# Tuning a nanobody against a bacterial DNA-binding protein

Our target was a bacterial DNA-binding protein: MADDHAEIEKTFNEAVNMAPAELEKFLDTDDSKRVGWKGEDGDGKGESVGHASGRRIVEIKRTKKADRSDDDYKHMKKVVSYVHRHLAQGGPAKDVEHSDWRYSLMNWGHDPLK

Our starting binder was this nanobody, numbered sequentially along its chain: EVQLLESGGGEVQPGGSLRLSCAASGFTSSSSAMSWYRQAPGKQREWVSHIFPLDTTDYAESVKGRFTISRDNAKNTLYLQMSSLRAEDTAVYYCARLDVTRSYSGRVWGQGTLVTVKP

Predicted complex (target, then binder):
């Protein structure tokens, strides 16, 4: 499938089911900050890749479609890929609501309980 | 009604190649996440590969570099090209459709096709 801004926007809007304000609120929680990989992609400040992605998602959602950059679309594709991959993997058998699987998805703008 | 039918399994020597097919009906495969899974005798079914609506692909570490997932949208068909096959690749291979717009459920499975890699 060739990359296409309209298709990227459609799949991004389907994958990101949290409103910008909702996502910002979650990003301030201890659960949001605790989960996710912080390895070499982090700059040594302790922020996970997922938490940084969440902040970027809020920025993109608040950017008019005509003003979105190529880097925005690159990140939107990464978000879609992450959400799809982790939904395909599936959550834990018990207590999905308080799971690191759910919290990681929420950092990427998707709440699997919605 | 969503249906999936796998084919292309068979016996092969170590180091050999096979191409599995999964004919899909009842949905447009290009707008779905599609996957291959496998189940060896006495083991749990394990994930092999995904292909997603933007043609992003992902592979289990054990098959990375040897297996390639693809699809032909005109034929509504999913493929798994397997190369450098090993004895541990022996399994029944299943095609699956994933509904990535719903939470963590909703897989539809094919019937499976047997791949045997001879010792």

Every structure and binding effect here was computed, and would need confirming by experiment.

## 1. A33->V

We began in the binder's CDR1 with A33->V. The starting design could not be placed reliably on the target, so the alanine had no contacts we could name.

Our model suggested that the mutation greatly enhanced recognition of the target, and this variant became the parent. A defined complex appeared, though the valine only grazed target H84 and A88. Such light contact hardly explained the gain; perhaps the branched side chain helped organize the binding loops.

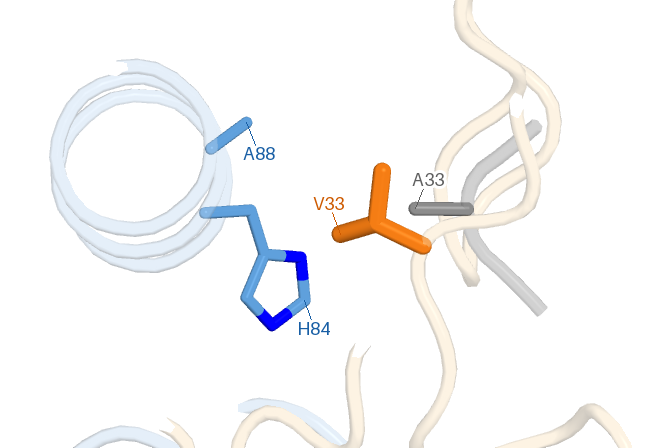
A33->V beside target H84 and A88, with the old side chain gray, the new one orange and target residues blue. Each close-up shows one of several predicted models, with close polar atoms joined by dashes; some don't hold up in repeat predictions, and the text doesn't count them.

## 2. V100->I + R107->Q

Next came V100->I + R107->Q in CDR3. The valine had rested against target H84 and L87, and the arginine had hydrogen-bonded to the backbone of target A88.

When introduced into this binder, the pair was predicted to impair binding severely, so we kept the parent. No reliable complex remained. Losing the arginine's bond was a plausible cause, but this step could not separate the mutations.

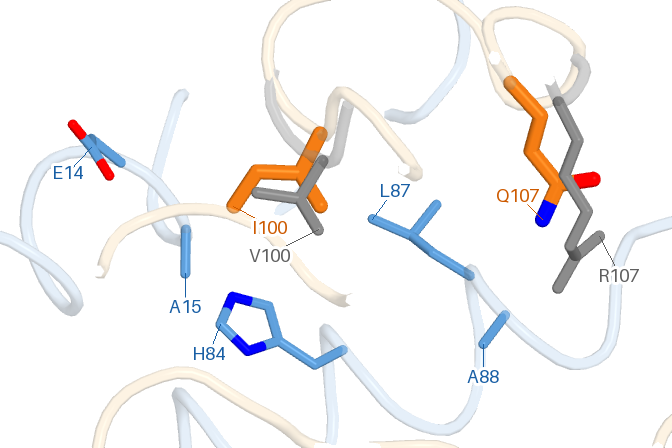
V100->I + R107->Q with target E14, A15, H84, L87 and A88.

## 3. F52->D

In CDR2, F52->D replaced a ring that lay against target H84 and R85.

With this variant, binding was expected to increase relative to the parent, and we carried it forward. The aspartate stayed against target H84 and added a hydrogen bond to it, which may have helped. The binder also shifted: its framework Y37 bonded to the backbone of target A88 and its W47 met target R85, while its P53 and V100 left target H84.

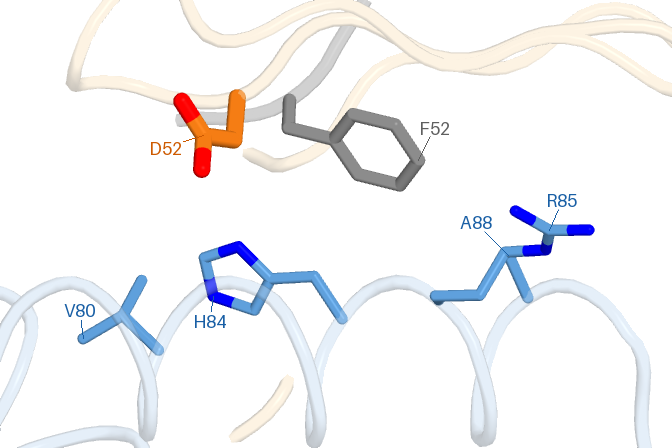
F52->D with target V80, H84, R85 and A88.

## 4. H50->S + D52->S

Then we had H50->S + D52->S. The histidine had leaned on target H84 and R85, and the aspartate had supplied that bond to H84.

The double substitution reduced predicted affinity, and the parent stayed. Binder S50 only brushed target A88, and S52 scarcely reached target H84, although binder P53 picked up target T11. Together, the serines were probably too short to cover this helix.

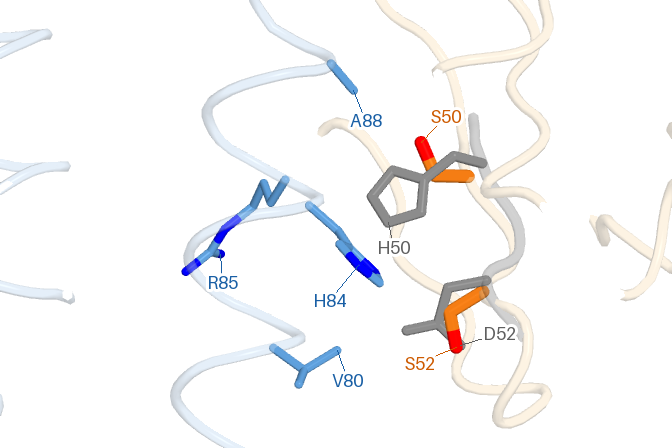
H50->S + D52->S with target V80, H84, R85 and A88.

## 5. S31->E

Back in CDR1, S31->E changed a serine that had no lasting contact with the target.

With this mutation engineered in, the target was predicted to find the binder an essentially unchanged partner, so the serine stayed. The glutamate made no steady contact either, presumably leaving its charge to the solvent. Binder V100 lost touch with target L87 at no evident cost.

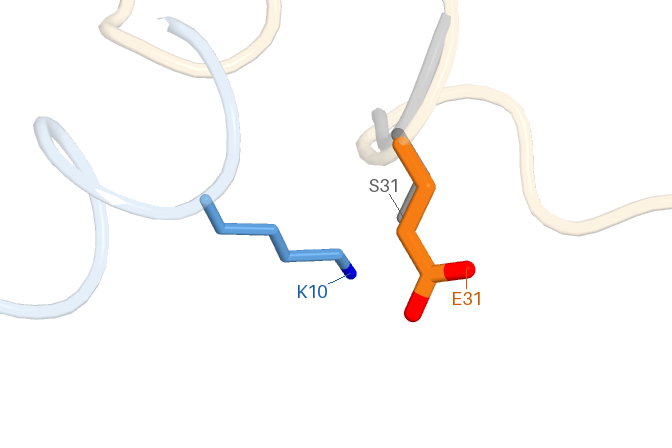
S31->E with target K10.

## 6. D52->Y + S103->Y

This step brought in tyrosines, through D52->Y + S103->Y. The aspartate had bonded to target H84, while the CDR3 serine had merely skimmed target P112 and K114.

Our model suggested that the pair enhanced recognition, and it became the parent. Binder Y52 lay against target H84 and R85. Binder Y103 nestled among target L87, G90, W101 and P112 and hydrogen-bonded to the backbone of G91. The binder shifted, giving up framework contacts from Y37 and W47 as its S30 reached target K10 and E14. A ring tipped with a hydroxyl seemed well suited to the largely nonpolar site around binder position 103, but the credit belonged to the pair.

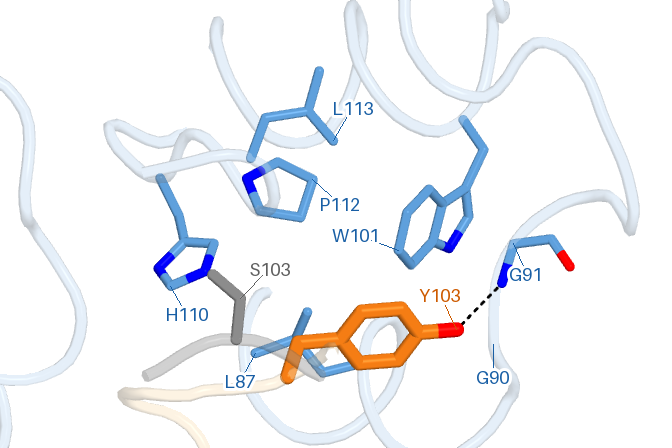
S103->Y with target L87, G90, G91, W101 and P112.

## 7. T101->N + Y104->V

Within CDR3 we then tried T101->N + Y104->V. The threonine had touched target E14, and the tyrosine target V96 and L113.

When introduced together, these mutations improved modelled binding, and both were carried forward. Binder N101 hydrogen-bonded to target N17 and the backbone of E14, while binder V104 retained only target L113. The backbone of binder V100 also gained a bond to target H110. The new polar contacts may have outweighed the lost packing, though neither mutation was tested alone.

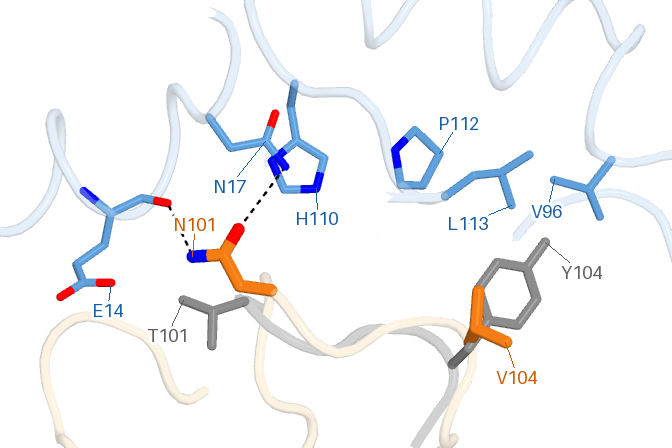
T101->N + Y104->V with target E14, N17, V96, H110 and L113.

## 8. Y52->L + Y103->L

What about Y52->L + Y103->L? The first tyrosine had covered target H84 and R85; the second had sat among target L87, G90, W101 and P112, bonding to G91.

For this variant, binding was expected to fall sharply below that of the parent, which we kept. The model could no longer settle on a complex. Leucine offered neither a flat ring nor a hydroxyl, so hydrophobicity alone was probably insufficient at one or both positions.

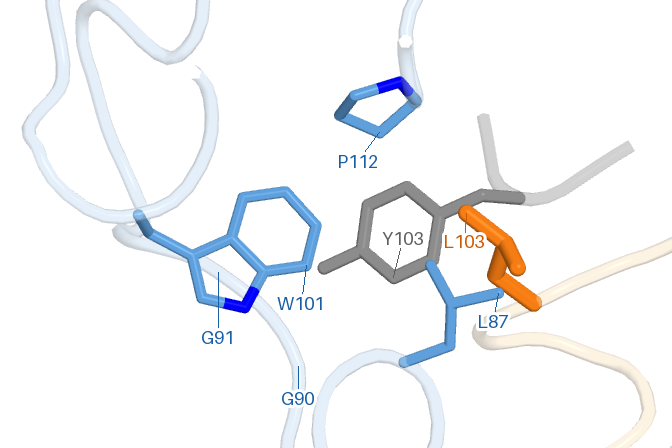
Y103->L with target L87, G90, G91, W101 and P112.

## 9. V104->L

V104->L lengthened a CDR3 side chain that rested on target L113.

The substitution was roughly neutral for predicted affinity, and we stayed with valine. Leucine met the same target residue and nothing new, suggesting that either aliphatic side chain could serve this loop contact.

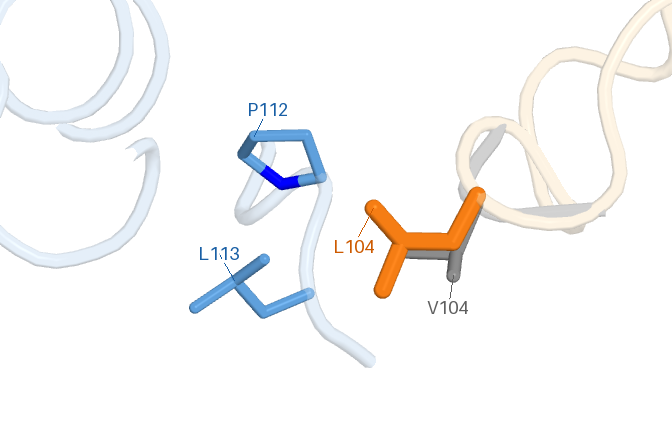
V104->L with target P112 and L113.

## 10. D58->K

In CDR2, D58->K reversed the charge of an aspartate that formed a salt bridge with target R85.

With lysine engineered in, the target was predicted to find the binder a far looser partner, and the parent stood. No dependable binding arrangement emerged. The likely reason was electrostatic: an attraction to the target's arginine had been exchanged for a repulsion.

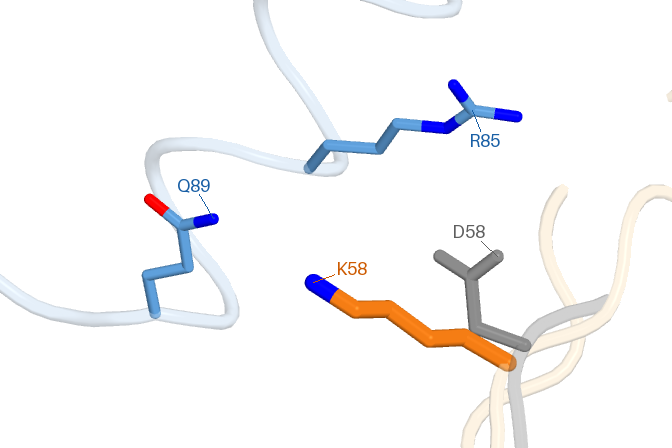
D58->K with target R85 and Q89.

## 11. V100->I

Now V100->I returned on its own. In this parent, the valine touched target L87, and its backbone bonded to target H110.

Our model suggested that the mutation had little effect on recognition, so it was not retained. Isoleucine preserved those contacts and also reached target E14, A15 and H84, yet touching more brought no clear benefit. This cast suspicion on R107->Q in step 2, although the parent had changed since then.

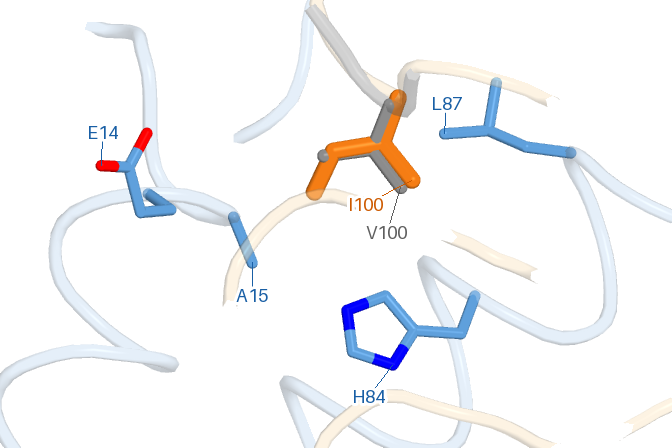
V100->I with target E14, A15, H84 and L87.

## 12. V33->M

We revisited CDR1 with V33->M, where the valine by now sat against target H84.

When introduced into this binder, methionine impaired computed binding, so valine stayed. The longer chain reached target H84, L87 and A88, but binder S30 lost its packing on target K10. With alanine also having fared worse, the position seemed to prefer a compact, branched side chain of intermediate size.

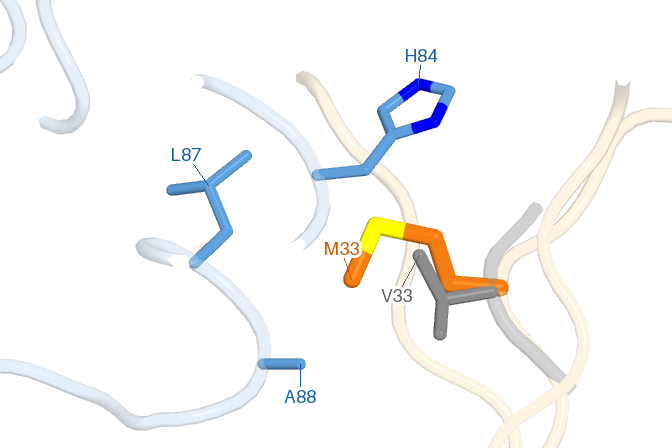
V33->M with target H84, L87 and A88.

## 13. N101->D

N101->D exchanged an amide for an acid in CDR3. The asparagine had bonded to target N17 and the backbone of E14.

Once this variant was considered, binding was expected to drop steeply, and we kept the parent. The aspartate lost those bonds and only grazed target K114. Binder Y103 slipped off target L87 and G90 and met L113. Aspartate's charged side chain could not donate a hydrogen bond to a backbone carbonyl, and it may also have been repelled by target E14.

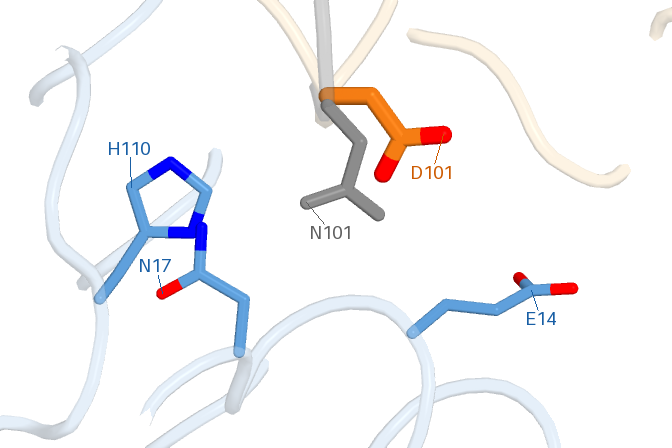
N101->D with target E14, N17 and H110.

## 14. P53->F + Y103->S

Next was P53->F + Y103->S. The CDR2 proline had contacted target H84, and the tyrosine had occupied its site between target L87, W101 and the neighboring loops.

The paired substitution greatly reduced predicted affinity and was dropped. In a shifted complex, binder F53 met target T11 and V80, while S103 hardly reached target P112 and L113. New contacts, including a bond from binder T56 to target R85, did not compensate. Vacating the tyrosine's site probably hurt, but the bulky phenylalanine could have contributed too.

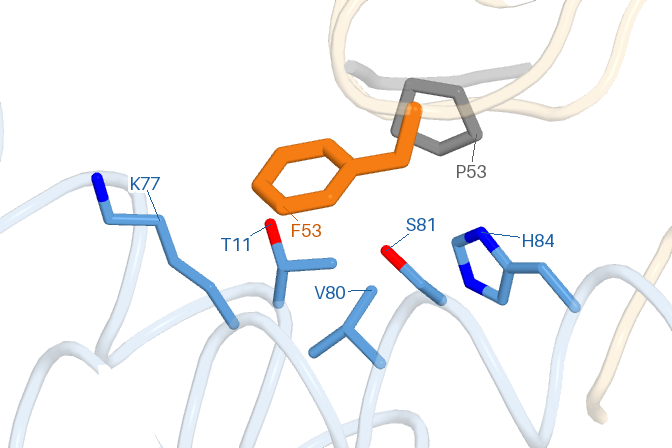
P53->F with target T11, K77, V80, S81 and H84, the old binder overlaid on the new pose.

## 15. L54->F + R107->S

We then tried L54->F + R107->S. The CDR2 leucine had lain against target E7, T11 and V80, and the arginine had bonded to the backbone of target A88.

With both engineered in, the target was expected to find the binder a much looser partner, so the parent remained. Phenylalanine met target E7, I8, T11 and K77, while serine found no steady partner. The binder moved, and its L98 and V100 left target L87. As in step 2, removing the arginine may have released an anchor, but that mutation was again not isolated.

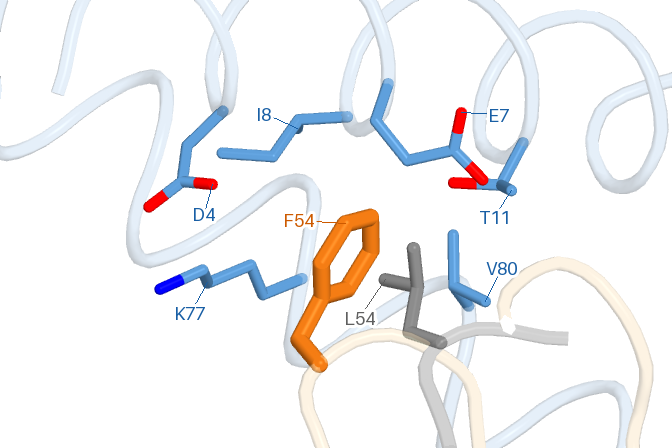
L54->F with target E7, I8, T11, K77 and V80.

## 16. P53->A

P53->A removed the CDR2 proline ring that rested on target H84.

Our model suggested that recognition was about the same, and we kept proline. Alanine touched target T11 instead, and binder L54 gained target I8 and K77, perhaps offsetting the lost contact.

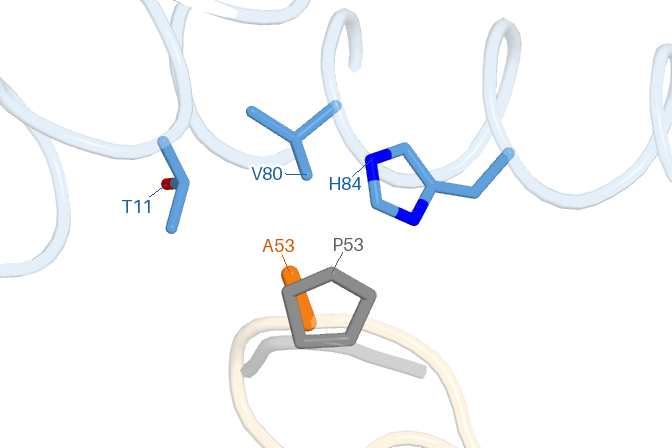
P53->A with target T11, V80 and H84.

## What the target asked of a binder

The best design was the one from step 7, carrying A33->V + F52->Y + T101->N + S103->Y + Y104->V. It had a confidently modelled interface and was predicted to bind far better than the start.

Its sequence was: EVQLLESGGGEVQPGGSLRLSCAASGFTSSSSVMSWYRQAPGKQREWVSHIYPLDTTDYAESVKGRFTISRDNAKNTLYLQMSSLRAEDTAVYYCARLDVNRYVSGRVWGQGTLVTVKP

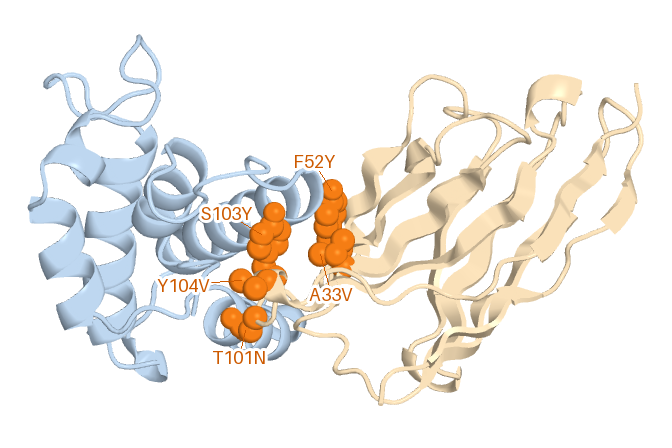
The whole final complex, with the target pale blue, the binder pale orange and side chains that differ from the start as orange spheres.

So what did the predictions favor? Along the target helix bearing H84, R85 and A88, they favored a compact valine at binder position 33 and an acid at 58, facing target R85. At binder position 52, aspartate beat phenylalanine, and tyrosine arrived as part of a successful pair; both could offer hydrogen bonds, though only aspartate was seen to make one. Binder H50 and L54 added packing against the target's helices.

In CDR3, they favored a neutral amide at 101, bonding to target E14 and N17. They also favored designs with tyrosine at 103, filling the site by target L87 and W101, and arginine at 107, reaching the backbone of target A88, although the evidence for both came from paired mutations. There was room for valine or isoleucine at binder position 100, valine or leucine at 104, and, in CDR2, proline or alanine at 53.

Finally, the predictions argued against giving the binder a positive charge at 58, an acid at 101, methionine at 33, serines at both 50 and 52, or leucines at both 52 and 103. Reaching more of the target was not enough; the favored side chains matched their sites in size, charge and hydrogen bonding.